# Antibody Variants Against a Bacterial Polymerase Nucleotidyl Transferase Domain-Containing Protein

Target sequence: MKIPQEKLSQLCQHWHIHKLSLFGSVLRDDFTADSDIDLLVEFELGFTPSFFKLHQIQEELSQLFDGRTIDLVTIKSLNHHIRERVLATAEVCYVAER

Starting antibody Fv: VH: QVQLQESGPGLVKPSETLSLTCTVSGFSDSHYLYHWVRQAPGKGLEWLGVINVEGNAAYNTPFTSRLTISVDTSKNQFSLKLSSVTAADTAVYYCARNNLASNDHWGQGTLVTVSS VL: EIVLTQSPDFQSVTPKEKVTITCRASQSVSSRLHWYQQKPDQSPKLLIKHATTLVSGIPSRFSGSGSGTDFTLTINSLEAEDAATYYCQQTQEPPVTFGQGTKLEIK

Folding the sequences together gives this model.
Amino acid sequence: MKIPQEKLSQLCQHWHIHKLSLFGSVLRDDFTADSDIDLLVEFELGFTPSFFKLHQIQEELSQLFDGRTIDLVTIKSLNHHIRERVLATAEVCYVAER
Amino acid sequence: QVQLQESGPGLVKPSETLSLTCTVSGFSDSHYLYHWVRQAPGKGLEWLGVINVEGNAAYNTPFTSRLTISVDTSKNQFSLKLSSVTAADTAVYYCARNNLASNDHWGQGTLVTVSS
Amino acid sequence: EIVLTQSPDFQSVTPKEKVTITCRASQSVSSRLHWYQQKPDQSPKLLIKHATTLVSGIPSRFSGSGSGTDFTLTINSLEAEDAATYYCQQTQEPPVTFGQGTKLEIK
């Protein structure tokens, strides 16, 4: 899977994203061309977006992932029972620098 | 692929509540939004509000005191209630699916007439 | 609230001619500007998304251009079936708003 790193970095900077990571089936052998892309997002402190803006970010990410459906998830929305496993296995694709 | 259909009474008396339901052939994951848009006879399109499958809603400013949009995922439906209607609320009411980029699927619309 | 002003309100056009419709936003909507066609007694139909992207199944004679505040819908060779009302829509900021519409008729 190819990720345009320059465009991804610009998108994340615009939306005040601190960290963006892949998780779920995209990291496993059961990933298919029709599978959703699961992304875990952490925003900069004080930049909690509305549900409307989260949907906008999701659509912009979809364009970067060849029009694939994006499931954008925050840490707070992760089930407590799986949170540690997801954080331990997620693959970072963007992190903000100071 | 996805289909949307509006249903509800075509005639509502002034001061009463207009109530409509949109039946969706199936709710997708949370990445879609569902809208209500209306069009008065001979007029343009007017956005009323939007809801996601989790029940988070936003409304157009003139309607915040009178409009409620709700969702029932167990029935594959989202609904509109508009209270205290007048003749100015006579319109064709559309439901639509949107991923915020665009409304890619629309219902056929249902005319609601507010008349004594 | 972002106001969208379309021009012209109405145009009578000859088949096979080029038609342009403009949409001006009261503030930047970036590329979150979309075009719809609506025929009498029908639902709106999406033509162009994100200012320039032609929707699958829409004839290639339709195109969109612009960004920020000034946008254009172009029909390069008008066909009789294109007689309709056209609306622009912005989704940059709530409330979502539409232009007032442009009605095209066949001469």

The site on this bacterial protein centred on a helix bearing Phe51, Phe52, His55 and Gln56, followed by the acidic Glu59 and Glu60, with Thr69 to Asp71 alongside. Initially, the heavy chain covered target Phe51 and His55, while the light chain met Phe52, Gln56 and Glu60. Residues are numbered sequentially along each chain. All structures were predicted, and all binding outcomes were computed from them rather than measured.

## CDR-H1 and the edge of the site

The first design combined heavy-chain Asp29Ser, His31Asn and Leu33Tyr and was a much poorer predicted binder than the start, which remained the current lead. Serine removed a charge close to target Asp36 and Asp71, but tyrosine may have crowded target Phe51 and His55, where Leu33 had rested. No reliable pose emerged to test this.

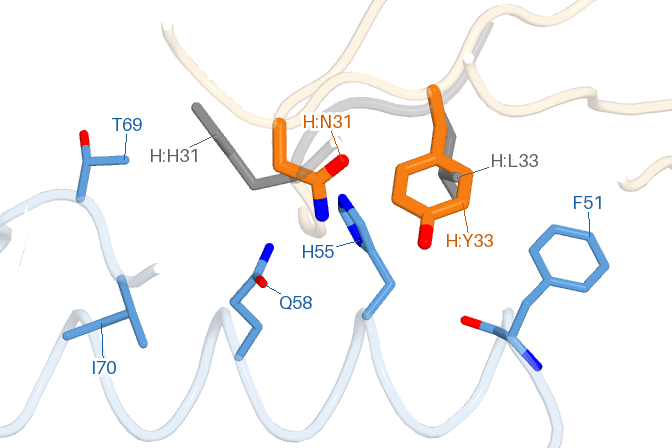
Heavy-chain His31Asn and Leu33Tyr overlaid on the earlier pose near target Phe51, His55 and Gln58, with old side chains gray, new ones orange and target residues blue. Dashes in these pictures mark polar contacts in a single prediction; a bond that most other predictions lack is treated as absent in the text.

With heavy-chain His31Asn and light-chain Gln92Tyr, the modelled interaction became weaker. Asn31 kept the histidine's contacts and added hydrogen bonds to target Gln58 and the Ile70 backbone, while the Tyr92 backbone bonded to target Lys53 as well as Gln56. These gains did not explain the decline.

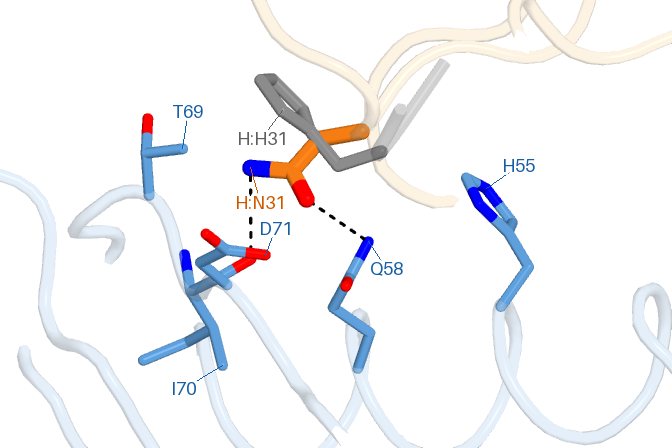
Heavy-chain His31Asn beside target His55, Gln58, Thr69 and Ile70.

## The loops around Phe51 and His55

Heavy-chain Asn56Leu, Asn99Arg and Leu100Ile were predicted to destabilize the complex severely. Asn56 had lain against target Phe51, Leu100 had grazed target His55, and Asn99 had lacked a steady partner. The variant could not be placed reliably; a bulky arginine in CDR-H3 or the loss of the polar Asn56 may have disturbed the loops.

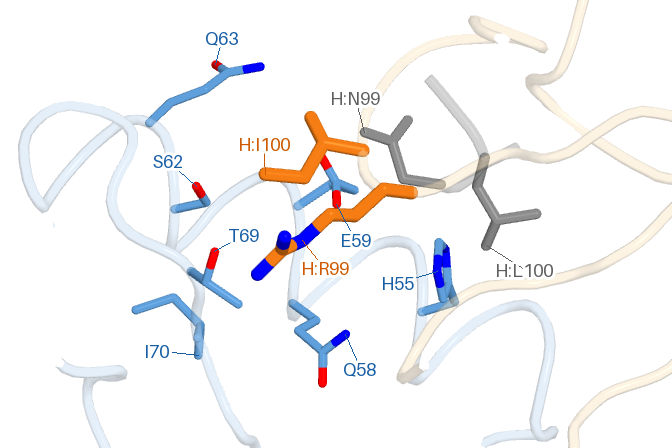
Heavy-chain Leu100Ile and Asn99Arg overlaid on the earlier pose near target His55, Gln58 and Glu59.

Heavy-chain Ser30Met with light-chain Glu93Trp was expected to hurt greatly. The original residues had only brushed target Asp71 and Lys53, respectively. Large hydrophobic groups plausibly suited these charged margins poorly, although the new binding geometry was uncertain.

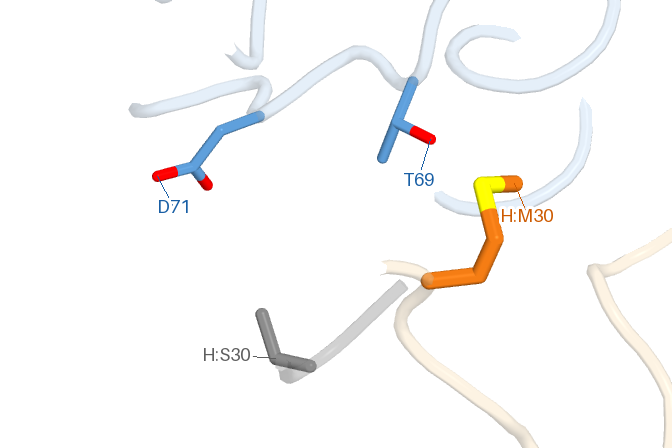
Heavy-chain Ser30Met superimposed on the earlier pose beside target Thr69 and Asp71.

Heavy-chain Tyr32Phe and Asn56Val gave a far poorer predicted binder, with no dependable pose. Tyr32 had made no steady target contact, so any role for its hydroxyl was probably indirect. Valine replaced the amide lying against target Phe51 with a branched hydrocarbon, which may have fitted CDR-H2 badly.

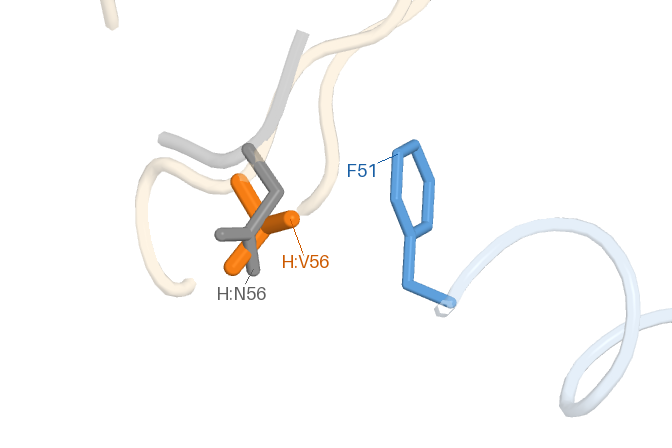
Heavy-chain Asn56Val next to target Phe51.

## CDR-L3 at Phe52 and Gln56

Heavy-chain Ser102Gly and light-chain Pro94Leu strengthened the modelled interaction, and this design became the current lead. Leu94 packed against target Phe52 as proline had, and heavy-chain Leu33 now reached that ring too. Position 102 had no steady contact before or after. The longer leucine may have enclosed the ring better, or glycine may have relaxed CDR-H3; the changes were not tested separately.

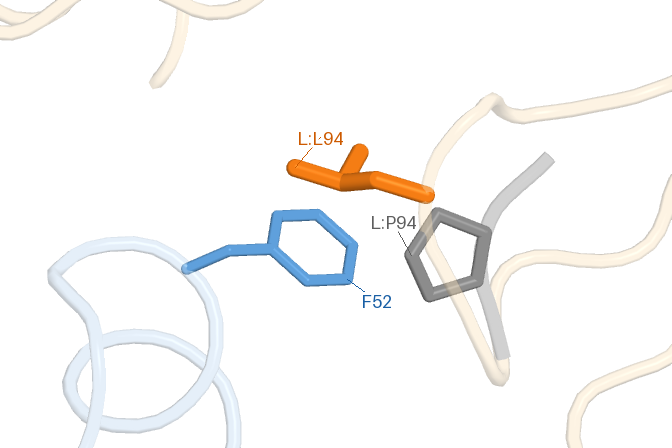
Light-chain Pro94Leu next to target Phe52.

On this new background, heavy-chain His31Asn and light-chain Gln92Ser were predicted to be harmless, but were not retained. Position 31 kept its backbone bond to target His55 and exchanged packing on Thr69 for a hydrogen bond to Gln58. Ser92 preserved the bond to target Gln56 and added Lys53, through backbone atoms that did not require glutamine.

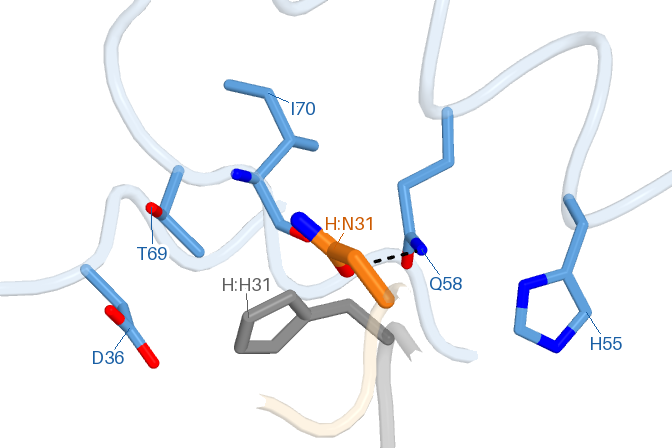
Heavy-chain His31Asn among target Asp36, His55, Gln58 and Thr69.

## CDR-H2 and the charged patches

The modelled interaction weakened sharply with heavy-chain Val50Leu and Asn52Trp plus light-chain Arg32Asn. Arg32 had packed against target Gln56 and formed salt bridges with Glu59 and Glu60, which neutral asparagine could not reproduce. The heavy-chain changes also added bulk beside target Phe51. Without a trustworthy pose, lost charge and crowding were both plausible causes.

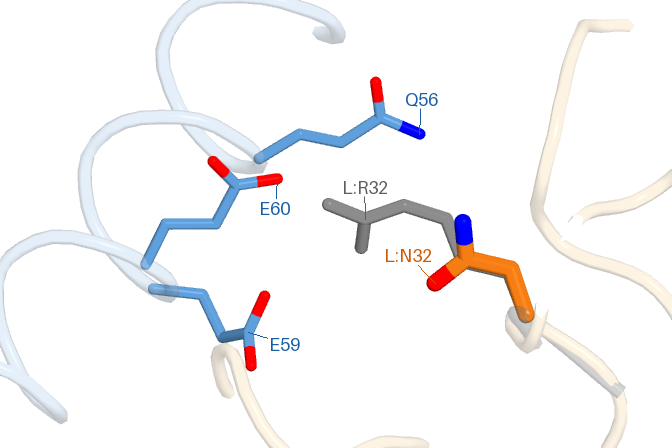
Light-chain Arg32Asn overlaid on the earlier pose near target Gln56, Glu59 and Glu60.

Heavy-chain Asp29Phe, Ser30Tyr and Asn52Thr left predicted binding about the same, and the current lead stood. Phe29 removed a like charge near target Asp36, while Tyr30 and Thr52 turned glancing contacts into packing on target Asp71 and Phe51, respectively. Light-chain His50 gained a hydrogen bond to target Glu59. Heavy-chain His31 engaged target Asp36 and Asp71 but lost its backbone bond to His55, perhaps offsetting the gains.

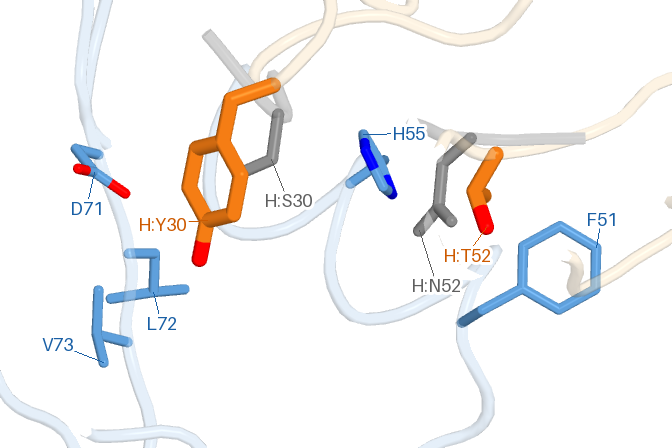
Heavy-chain Ser30Tyr and Asn52Thr with target Phe51, His55 and Asp71.

Pairing heavy-chain Leu100Ile with light-chain Arg32Gly was predicted to be very harmful. Glycine removed the side chain that had paired with target Glu59 and Glu60, and isoleucine moved the branch point of a residue lying against target His55 and Gln56. Either could have contributed, as the complex was not modelled with confidence.

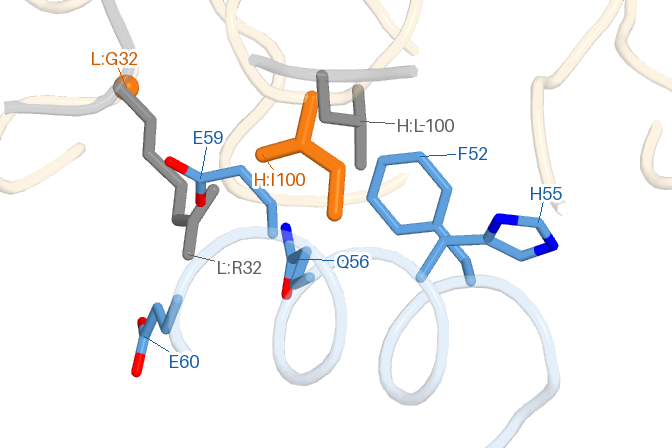
Heavy-chain Leu100Ile and light-chain Arg32Gly superimposed on the earlier pose near target His55, Gln56, Glu59 and Glu60.

Heavy-chain Glu54Leu and light-chain Glu93Asp were expected neither to help nor to hurt, and were set aside. Position 54 had no steady target contact with either side chain. The shorter Asp93 formed a salt bridge with target Lys53 that glutamate had not, but this brought the design no evident net benefit.

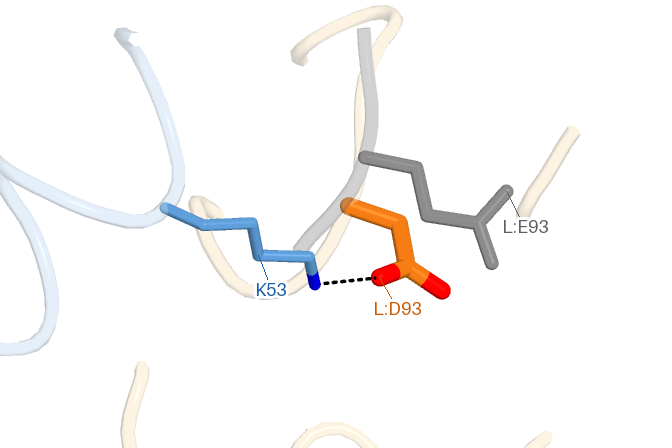
Light-chain Glu93Asp beside target Lys53.

## The phenylalanine pair and its surroundings

Light-chain Thr91Ile and Leu94Arg produced a much poorer predicted binder. The Thr91 backbone had bonded to target Gln56, and Leu94 had covered target Phe52. No convincing pose was found, but placing a charge in that hydrophobic contact was a likely cost, and isoleucine may also have displaced the loop.

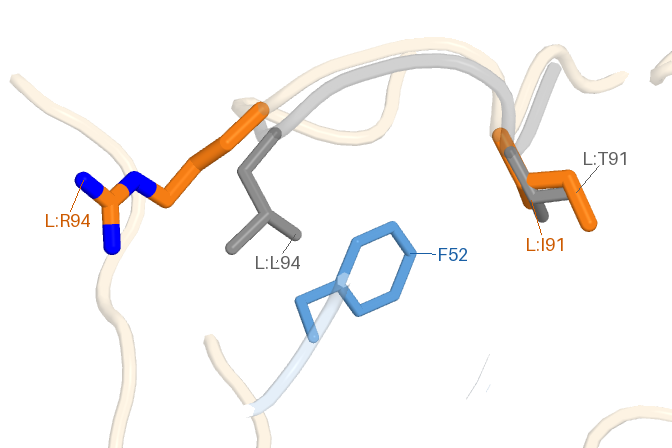
Light-chain Thr91Ile and Leu94Arg overlaid on the earlier pose near target Phe52.

Heavy-chain Asn56Ile with light-chain Gln92Leu was predicted to destabilize the complex greatly. Yet Ile56 still touched target Phe51, the Leu92 backbone bonded to target Lys53 in addition to Gln56, and light-chain His50 gained a bond to target Glu59. The contacts left this result unexplained, although each design with a hydrophobic residue at heavy-chain position 56 had fared badly.

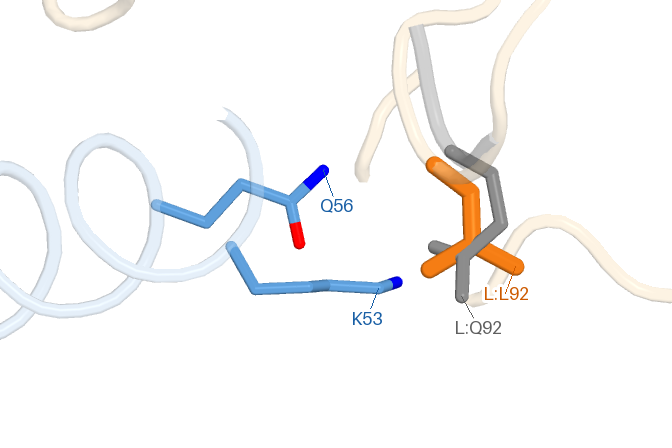
Light-chain Gln92Leu with target Lys53 and Gln56.

After heavy-chain Tyr32Leu and Asn52Met, the modelled interaction was far weaker. Tyr32 had only skimmed target His55, and Asn52 both Phe51 and His55. Such light contacts hardly accounted for the loss of a reliable pose, so one or both residues may instead have supported loop shape.

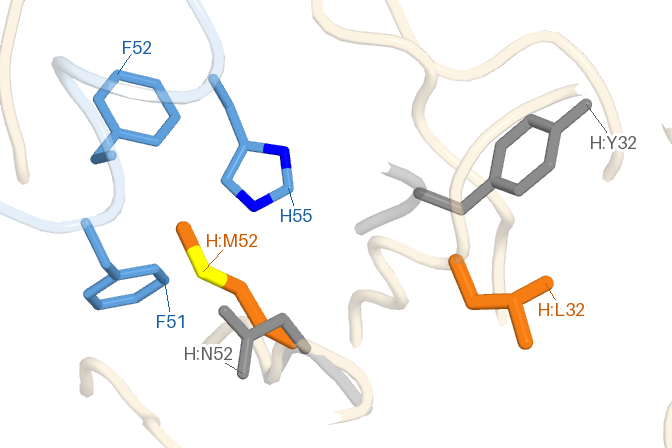
Heavy-chain Asn52Met and Tyr32Leu superimposed on the earlier pose near target Phe51, Phe52 and His55.

## The helix face from Phe51 to Glu60

Heavy-chain Asn99Asp and Asp104Met with light-chain Glu93Asp were predicted to stabilize the complex, and all passed into the current lead. Whereas Asn99 had grazed target Glu59, the Asp99 backbone bonded to target His55. Asp93 formed a salt bridge with target Lys53, and position 104 remained without a steady contact.

Nearby, heavy-chain Leu100 reached target Gln58, and the backbones of heavy-chain Gly102 and light-chain Gln92 bonded to target Glu59 and Lys53, respectively. Since Glu93Asp had appeared earlier in a neutral design, a reseating of CDR-H3 seemed a plausible explanation, though no change was isolated.

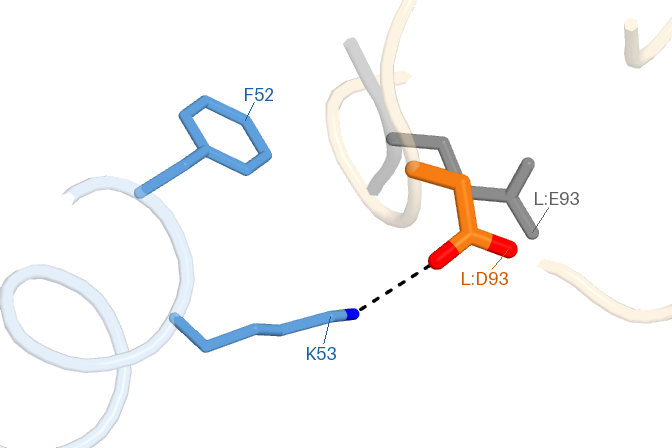
Light-chain Glu93Asp near target Phe52 and Lys53.

Heavy-chain Leu33Gly with light-chain Arg32Lys and Leu94Val was expected to hurt severely. Glycine removed a side chain spanning target Phe51, Phe52 and His55, and valine shortened another partner of Phe52. Lysine kept the charge facing target Glu59 and Glu60 but lacked arginine's broad hydrogen-bonding group. The pose was uncertain, leaving each of these a possible cause.

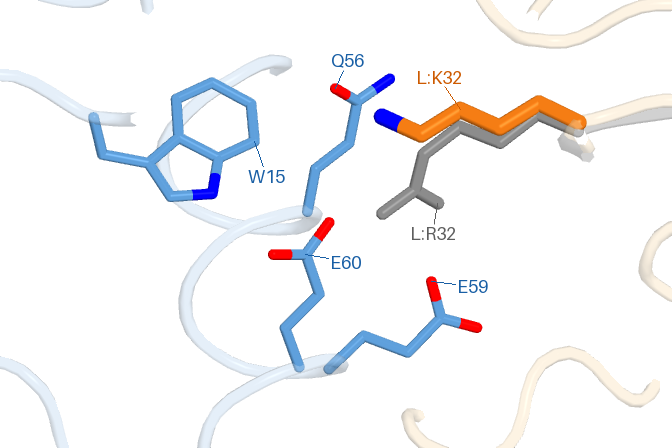
Light-chain Arg32Lys overlaid on the earlier pose near target Gln56, Glu59 and Glu60.

The design carrying heavy-chain His31Asn and Leu33Gly was a poorer predicted binder. His31 had packed against target Gln58 and Asp71 and hydrogen-bonded to the latter; Asn31 bonded instead to Gln58 and, through its backbone, His55. Gly33 retained only a faint contact with target His55, probably leaving a gap over the phenylalanines.

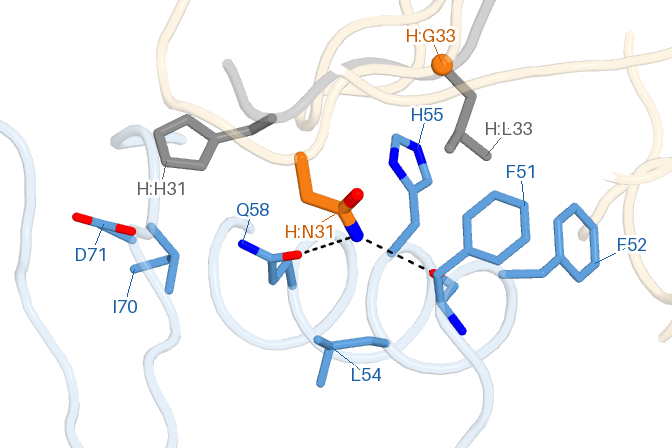
Heavy-chain His31Asn and Leu33Gly with target Phe51, Phe52, His55, Gln58 and Asp71.

Heavy-chain Asp99Gln and Leu100Val made the modelled interaction much weaker. Gln99 lost the backbone bond to target His55, and the shorter Val100 touched His55 but no longer Gln58. The bonds from heavy-chain Gly102 to target Glu59 and from light-chain Gln92 to target Lys53 also disappeared, suggesting that this stretch of CDR-H3 helped position the surrounding interface.

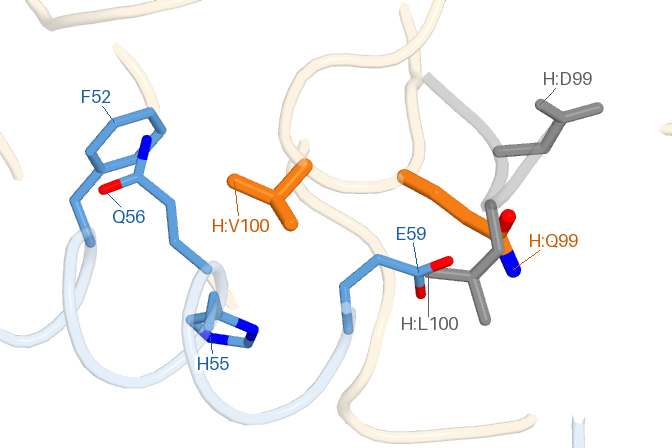
Heavy-chain Leu100Val and Asp99Gln near target His55, Gln56 and Glu59, with the old binder overlaid on the new pose.

## The interface as a whole

The best design had the sequence: VH: QVQLQESGPGLVKPSETLSLTCTVSGFSDSHYLYHWVRQAPGKGLEWLGVINVEGNAAYNTPFTSRLTISVDTSKNQFSLKLSSVTAADTAVYYCARNDLAGNMHWGQGTLVTVSS VL: EIVLTQSPDFQSVTPKEKVTITCRASQSVSSRLHWYQQKPDQSPKLLIKHATTLVSGIPSRFSGSGSGTDFTLTINSLEAEDAATYYCQQTQDLPVTFGQGTKLEIK

It carried heavy-chain Asn99Asp, Ser102Gly and Asp104Met with light-chain Glu93Asp and Pro94Leu. It was a far better predicted binder than the start, with a confidently modelled interface.

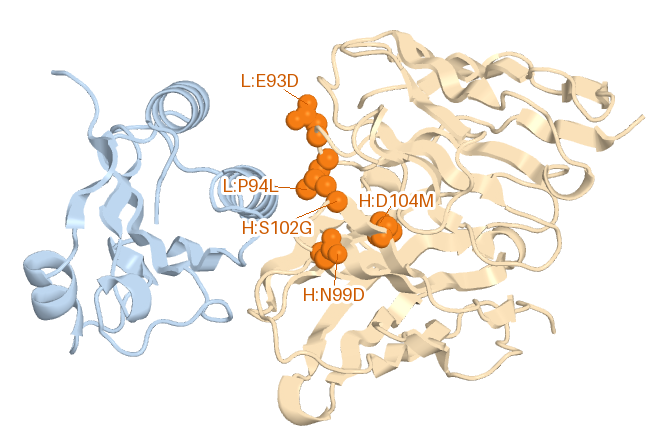
The final complex, with the target pale blue, the binder pale orange and side chains differing from the start as orange spheres.

The predictions favored aliphatic cover for target Phe51 and Phe52, supplied by heavy-chain Leu33, Val50 and Ala58 and light-chain Leu94 and Val96, bordered by small polar residues at heavy-chain positions 52 and 56. Along target His55, Gln58 and Glu59, they favored heavy-chain Asp99, Leu100 and Gly102, with heavy-chain His31 reaching target Asp71. Light-chain Arg32 complemented the target's acidic pair, Asp93 met target Lys53, and the backbone at light-chain positions 91 and 92 held target Gln56.

Because changes came in groups, warnings about single positions remained inferences. The predictions argued against replacing light-chain Arg32, placing a charge against target Phe52, putting glycine or tyrosine at heavy-chain position 33, and using β-branched residues at heavy-chain position 100. They also disfavored hydrophobic replacements at heavy-chain positions 52 and 56, even beside an aromatic ring.